Designing a nanobody against a Lactobacillus DUF4440 protein

A tryptophan, with its broad, flat ring system, stood out in the binding site on this DUF4440 domain-containing protein from Lactobacillus. It lay on a strand beside an aspartate, near the end of the chain in space. The binder was a nanobody, a single antibody domain with three binding loops, CDR1 to CDR3. All structures and binding outcomes here are in silico predictions, not measurements.

Target sequence: MNNITQTAEDLIRETFAKENDGMINQDLDLLKEVIAPDAILTHITGAEQSRDEWLRQIKIGRMRYKKSILQKVAITILDENHAHAIVQNLVTARIYGFTNDWLLQSDNQLEKRNGNWVITGSKASLA

Starting nanobody: DVQLQASGGGSVQAGGSLRLSCVASQNLTDNNQVGWYRQVPGSQRERVALIAMDIIQYAGSVEGRFTISRDNAKNSIYLQMNNLKPEDSAVYYCRAVIGGLYWGQGTQVTVSS

Folding the sequences together gives this model.
């Protein structure tokens, strides 16, 4: 029976769709819904940033996501409450006054909390 | 509409060197991610070397032997390939990200033992 695995994958795809929507629309409440408060986000430089610091950068306009188009989602279900996801997004972002065009990959850890799949860790690289 | 023209491939003995070039039809800046990929028949294209701003990423199998560089004044991307191995034989593709993904046609590299 594959229905439980496919349902989890659908919900995890929804988590990443909401993340993209939140980034594009600067919707901090939506981003808090899909990213755990204790999540650490590792940038392509290797620098680590807390969720709340990342949200602050978006709030004050230092990071403005103009486009983030989902290119790939590869999900590995580890158990009922844990998953990994490799996600690639085609990103256009204005950072400190400069527009950047990148294909970014994120290696994501996810947990199911209160019936919802949230990102608990994310490491970015160029793809 | 961006066009990329890759060149510089060829045949070389193991231990030799080649330099690949890729010229873009639009102006490139450091904010545009560019890179080189390679493909052997029957496999997916694999990352070889990518550069965006000051960030450079190499595939582990080529680190220390290959060097990516760019010259924005010439709209060009380069791959210097030293100490070539038969495993490096592939079609090499350049790629640029300029609002979308744009690929060159590819250039064949063949390394004989």
């Amino acid at each position: 029976m594959n229905n439980i695995t496919q349902t989890a994958e659908d919900l995890i795809r929804e988590t990443f769709a909401k993340e993209n929507d939140g980034m594009i629309n600067q919707d901090l409440d939506l981003l808090k819904e899909v990213i755990a408060p204790d999540a650490i986000l590792t940038h392509i430089t290797g620098a680590e940033q807390s969720r709340d610091e990342w949200l602050r950068q978006i709030k004050i306009g230092r990071m403005r996501y103009k486009k983030s188009i989902l290119q790939k989602v590869a999900i590995t279900i580890l158990d009922e409450n844990h998953a990994h996801a490799i996600v690639q997004n085609l990103v256009t972002a204005r950072i400190y006054g400069f527009t950047n065009d990148w294909l970014l990959q994120s290696d994501n850890q996810l947990e199911k909390r209160n019936g919802n799949w949230v990102i608990t860790g994310s490491k970015a690289s160029l793809a | 509409d961006v066009q990329l023209q890759a060149s510089g491939g060829g045949s070389v003995q193991a231990g030799g060197s080649l330099r690949l070039s890729c010229v873009a039809s639009q102006n490139l800046t450091d904010n545009n991610q560019v890179g080189w990929y390679r493909q052997v028949p029957g496999s997916q294209r694999e990352r070889v070397a990518l550069i965006a701003m000051d960030i450079i990423q190499y595939a582990g199998s080529v680190e220390g032997r290959f060097t990516i560089s760019r010259d924005n004044a010439k709209n060009s991307i380069y791959l210097q390939m030293n100490n070539l191995k038969p495993e490096d034989s592939a079609v090499y593709y350049c790629r640029a990200v300029i609002g979308g993904l744009y690929w060159g046609q590819g250039t064949q590299v063949t390394v004989s033992s």

Numbering runs sequentially along each chain, not by an antibody scheme. Every swap was in the nanobody, and each mutant was made from the best design so far and compared with it.

Mutant 1 swapped N to D at position 32 and Q to K at position 33, both in CDR1. The predicted change in binding was a large decrease. N32 had hydrogen-bonded to target D101, whereas D32 found no lasting partner, perhaps because the two acids repelled. K33 still reached target N100, D101 and W102, but lost the glutamine's contact with L126 and its bonds to the backbone of L103 and A127. Neither swap was kept.

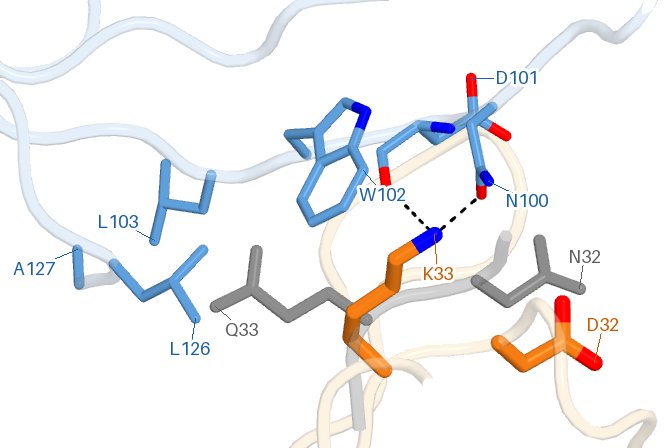
N to D at 32 and Q to K at 33, with old side chains gray, new ones orange, and target residues, including D101, W102 and A127, blue. Dashes in these pictures mark polar contacts in a single prediction; the text counts only contacts that most of the models share.

Mutant 2 swapped I to K at position 98, in CDR3. Predicted affinity improved, and this became the best design so far. Both side chains only grazed target D101, so the contacts did not explain the gain. A positive charge near that aspartate may have helped from a distance.

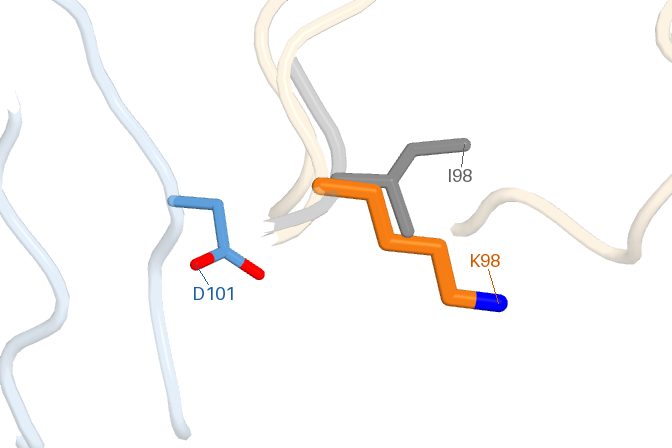
I to K at 98, with target D101.

Mutant 3 swapped M to Q at position 53 and I to V at position 55, in CDR2. The pair was predicted to strengthen binding, and both were carried forward. M53 had only brushed target N100 and W102, while the glutamine's amide hydrogen-bonded to N100. The smaller V55 still rested against target I44 and T45, though nanobody A52 lost touch with W102. The new bond was a plausible cause, but neither swap was tested alone.

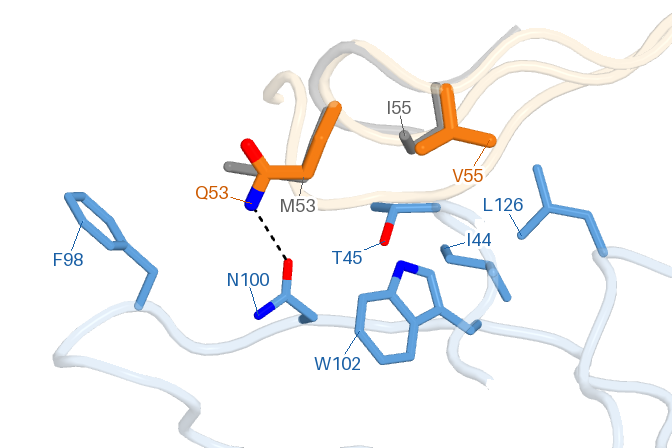
M to Q at 53 and I to V at 55, with target I44, T45, N100 and W102.

Mutant 4 swapped G to F at position 100, in CDR3. It was expected to bind about as tightly as the best design so far, and was not kept. The glycine had skimmed target L90, and the ring merely skimmed L90 and K67. A large hydrophobic group usually offers little unless it is buried.

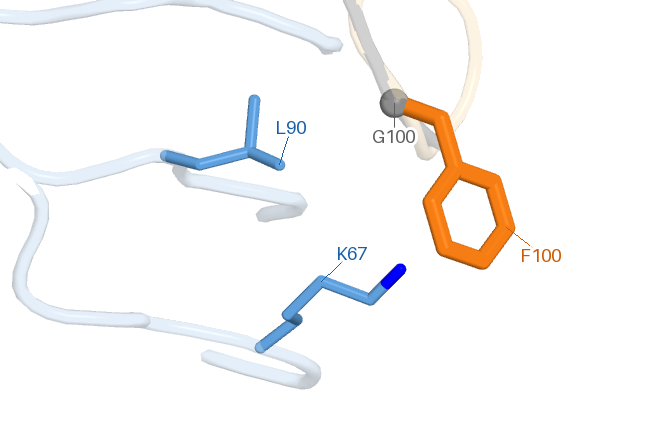
G to F at 100, with target K67 and L90.

Mutant 5 swapped A to L at position 52, in CDR2, and L to I at position 101, in CDR3. Computed binding showed essentially no change, and the mutant was set aside. L52 reached target W102 in addition to L126, while I101 held target L103 but let go of L90. A gain and a loss may have cancelled, or both may have been minor.

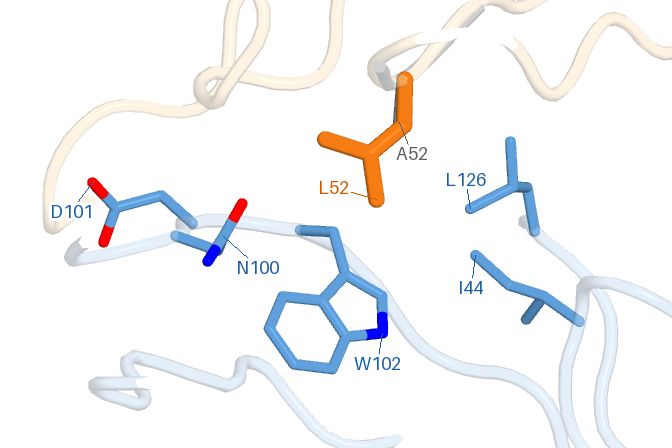
A to L at 52, with target W102 and L126.

Mutant 6 swapped N to V at position 32. Predicted affinity was compromised, so the asparagine stayed. Valine's side chain cannot hydrogen-bond, and it made only a glancing contact with target D101, apparently too little to replace the lost bond. Nanobody L101 also came away from target L90.

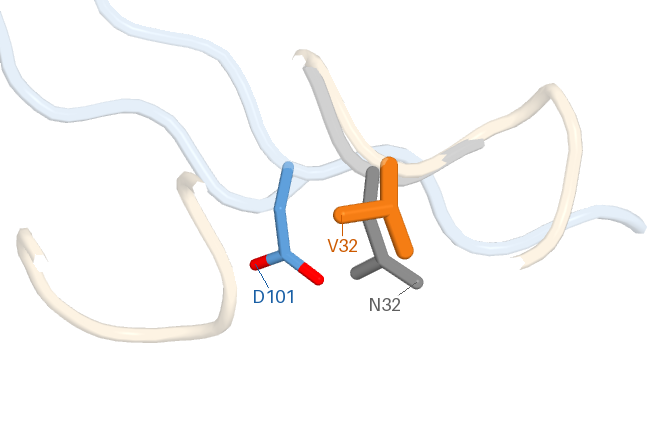
N to V at 32, with target D101.

Mutant 7 swapped N to S at position 32, G to H at position 99 and L to E at position 101. Together they were predicted to weaken binding greatly, and were dropped. S32 lost the bond to target D101, and nanobody N31 and Q33 lost their backbone pairing with it. H99 kept a backbone bond to D101 but not to target K67, and E101 set a charge against hydrophobic target L103 while leaving L90. The loosened CDR1 may have mattered, but no single swap could be blamed.

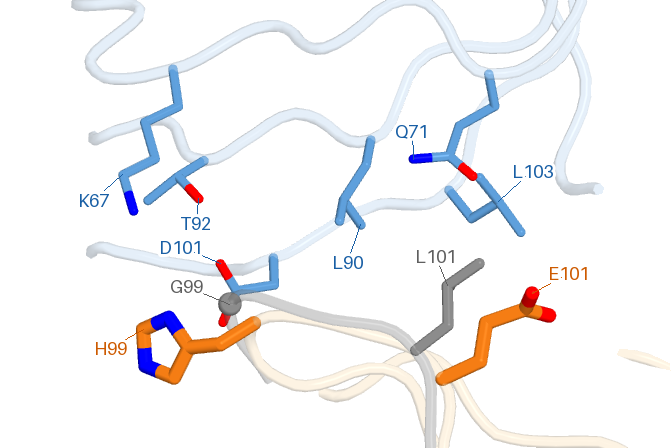
G to H at 99 and L to E at 101, with target K67, L90, D101 and L103.

Mutant 8 swapped N to F at position 32. It was expected to bind more weakly than the best design so far, and was discarded. The ring gave up the hydrogen bond and hardly met target D101, while nanobody N31 and L101 slipped off target N100 and L90, respectively. As with valine, nothing seemed to make up for the missing bond.

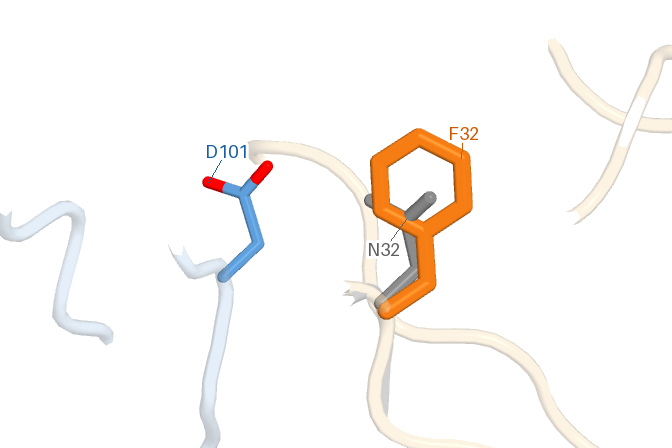
N to F at 32, with target D101.

Mutant 9 made three CDR2 swaps: L to V at position 50, A to L at position 52 and Q to E at position 57. Predicted binding increased, making this the best design so far. V50 kept target L126 but released A127, against which framework residue Y37 now settled. L52 bridged target W102 and L126, and nanobody V55 also reached L126. E57 preserved the glutamine's contacts with target S125 and L126, including a hydrogen bond to the L126 backbone. A snugger hydrophobic fit around L126 was a reasonable explanation, with the credit belonging to the set.

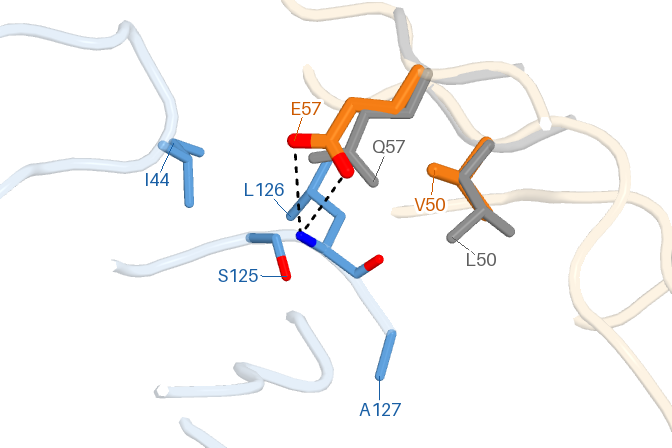
L to V at 50 and Q to E at 57, with target S125, L126 and A127.

Mutant 10 swapped N to D at position 32 and V to F at position 97, in CDR3. Modelled affinity was severely compromised, and neither was kept. F97 added target L90 and L103 to the valine's partners, D101 and W102. However, D32 again had no stable contact, N31 and Q33 lost their backbone pairing with D101, and Q33 left W102. Charge repulsion or crowding by the ring could each have displaced CDR1.

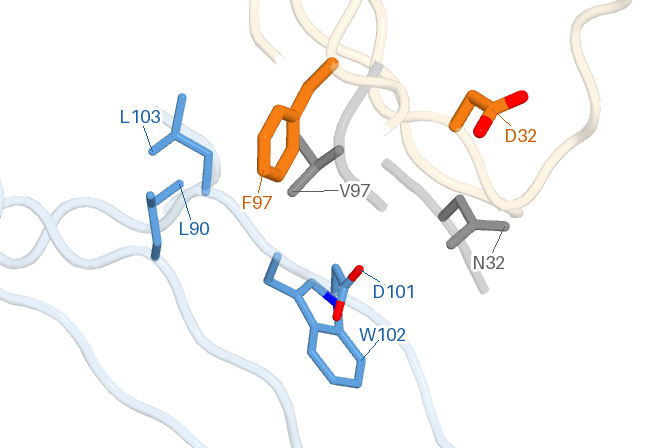
N to D at 32 and V to F at 97, with target L90, D101, W102 and L103.

Mutant 11 swapped N to G at position 31, in CDR1, and L to N at position 52. The prediction left binding about unchanged, so the best design so far stood. G31 lost contact with target N100 but kept the backbone bond to D101, which needs no side chain. N52, similar in size to leucine, still lay against target W102 and L126 and added a hydrogen bond to W102.

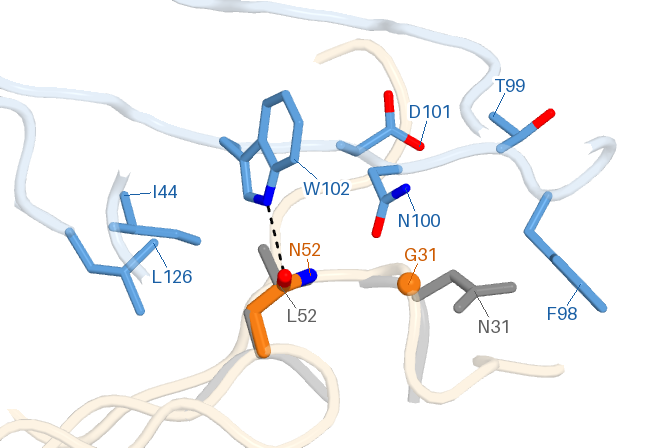
N to G at 31 and L to N at 52, with target N100, D101, W102 and L126.

Mutant 12 swapped N to L at position 32. It was expected to bind about as tightly as the best design so far, and was not adopted. Leucine lost the hydrogen bond but, unlike valine or phenylalanine, sat firmly against target D101. Like asparagine, it branches at its second side-chain carbon, suggesting that a good fit could stand in for the bond.

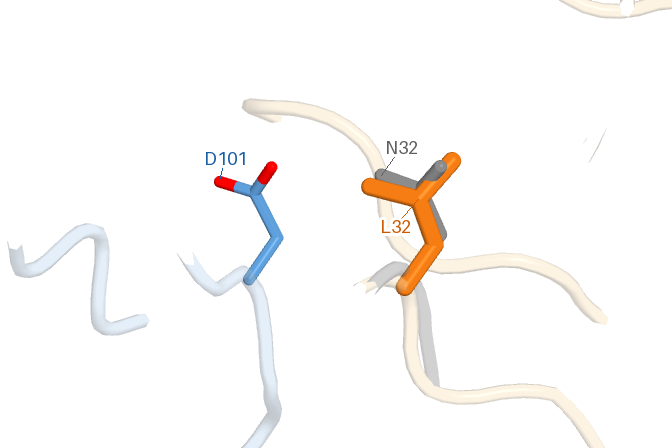
N to L at 32, with target D101.

Mutant 13 swapped Q to E at position 33 and E to D at position 57. Predicted binding decreased sharply, and both were rejected. The nanobody took a different pose, in which neither new residue held on to the target. Glutamate lacks the amide hydrogens that glutamine can donate to backbone carbonyls, and the shorter aspartate may not have reached target L126. Either could have upset the pose.

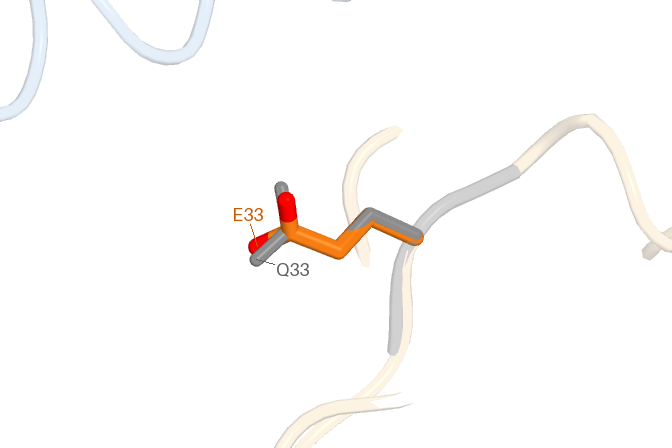
Q to E at 33, with the old binder laid onto the new pose and no target residue near enough to draw.

Mutant 14 swapped L to A at position 52 and L to D at position 101. Predicted affinity was compromised, and both leucines stayed. A52 kept target L126 but lost W102, and D101 of the nanobody kept target L90 but lost L103. Nanobody R95 also lost its contact with L103 and its bond to the backbone of target A127. Trimming two hydrophobic side chains probably loosened the fit.

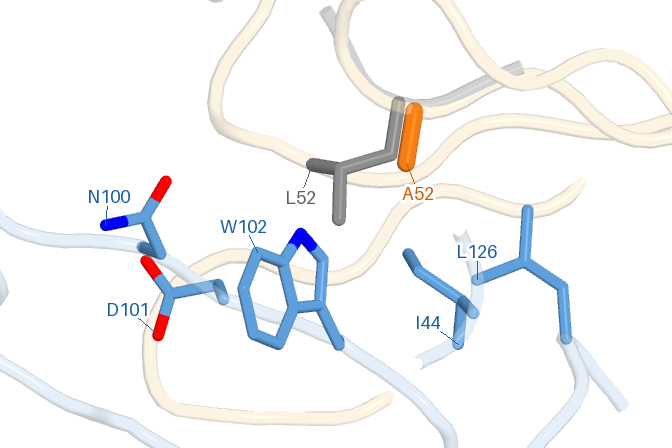
L to A at 52, with target W102 and L126.

Mutant 15 swapped Q to R at position 33, L to H at position 52 and G to P at position 99. These were predicted to weaken binding greatly, and were dropped. No reliable complex emerged, so new contacts could not be read. Arginine may have overfilled the space beside target W102, and proline, lacking a backbone NH, may have disrupted the glycine's bonds to target K67 and D101.

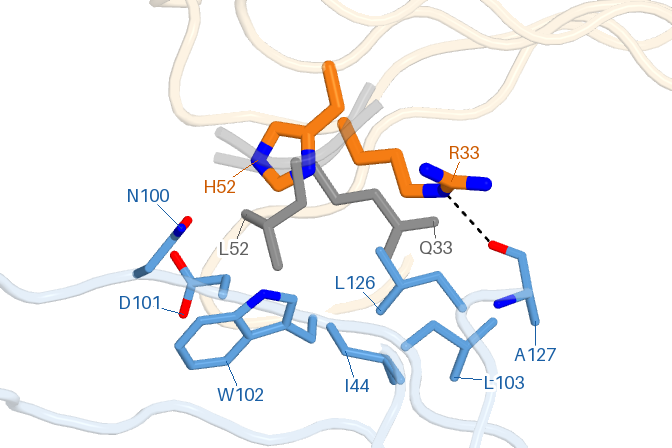
Q to R at 33 and L to H at 52, with target D101, W102, L126 and A127.

Mutant 16 swapped L to Q at position 52 and V to Y at position 55. It was expected to bind far more weakly, and was discarded. Again the nanobody could not be placed with confidence. L52 had lain against target W102 and L126, and V55 against I44 and L126. The longer glutamine or the bulky tyrosine may have crowded this patch, though that remained conjecture.

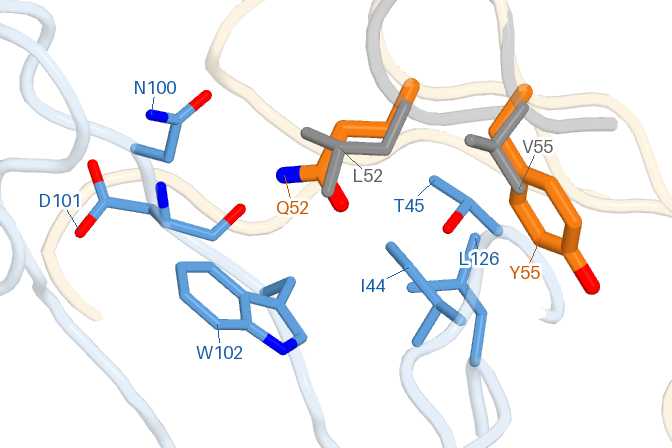
L to Q at 52 and V to Y at 55, laid onto the earlier design's pose, with target I44, T45, W102 and L126.

The best design overall was mutant 9, which carried V50, L52, Q53, V55, E57 and K98. It had a confidently modelled interface and was predicted to bind far better than the starting nanobody.

Final nanobody: DVQLQASGGGSVQAGGSLRLSCVASQNLTDNNQVGWYRQVPGSQRERVAVILQDVIEYAGSVEGRFTISRDNAKNSIYLQMNNLKPEDSAVYYCRAVKGGLYWGQGTQVTVSS

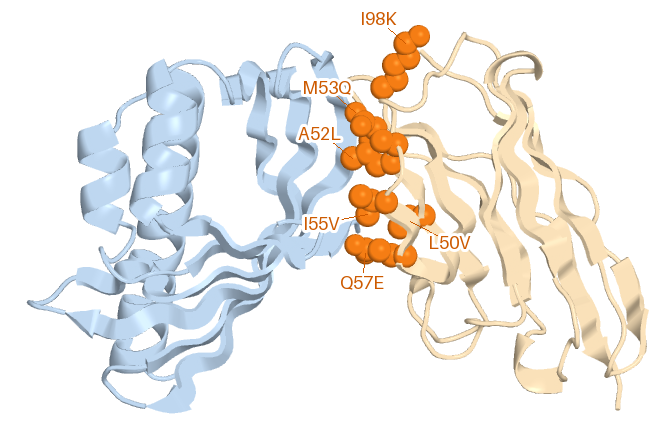
The final complex, with the target pale blue, the nanobody pale orange and the side chains that differ from the start as orange spheres.

The predictions favored a binder that paired with the target's strand at D101, through the backbone of nanobody positions 31 and 33, and enclosed target W102 and L126. They favored glutamine at 33, which also bonded to the backbone of target L103 and A127, and asparagine or the similarly shaped leucine at 32. Around target L126, the preferred set was valine at 50 and 55, leucine at 52 (asparagine was tolerated) and glutamate at 57, with Q53 bonding to target N100. Nanobody Y37, R47 and R95 held the backbone of the target's last two residues. In CDR3, the favored residues were valine at 97, lysine at 98, glycine at 99 and leucine at 101, the last against target L90 and L103.

The predictions disfavored valine and phenylalanine at 32. They also argued against acids at 32 or 101, any charge at 33 and a large ring at 55, although each of these was tested only alongside other swaps.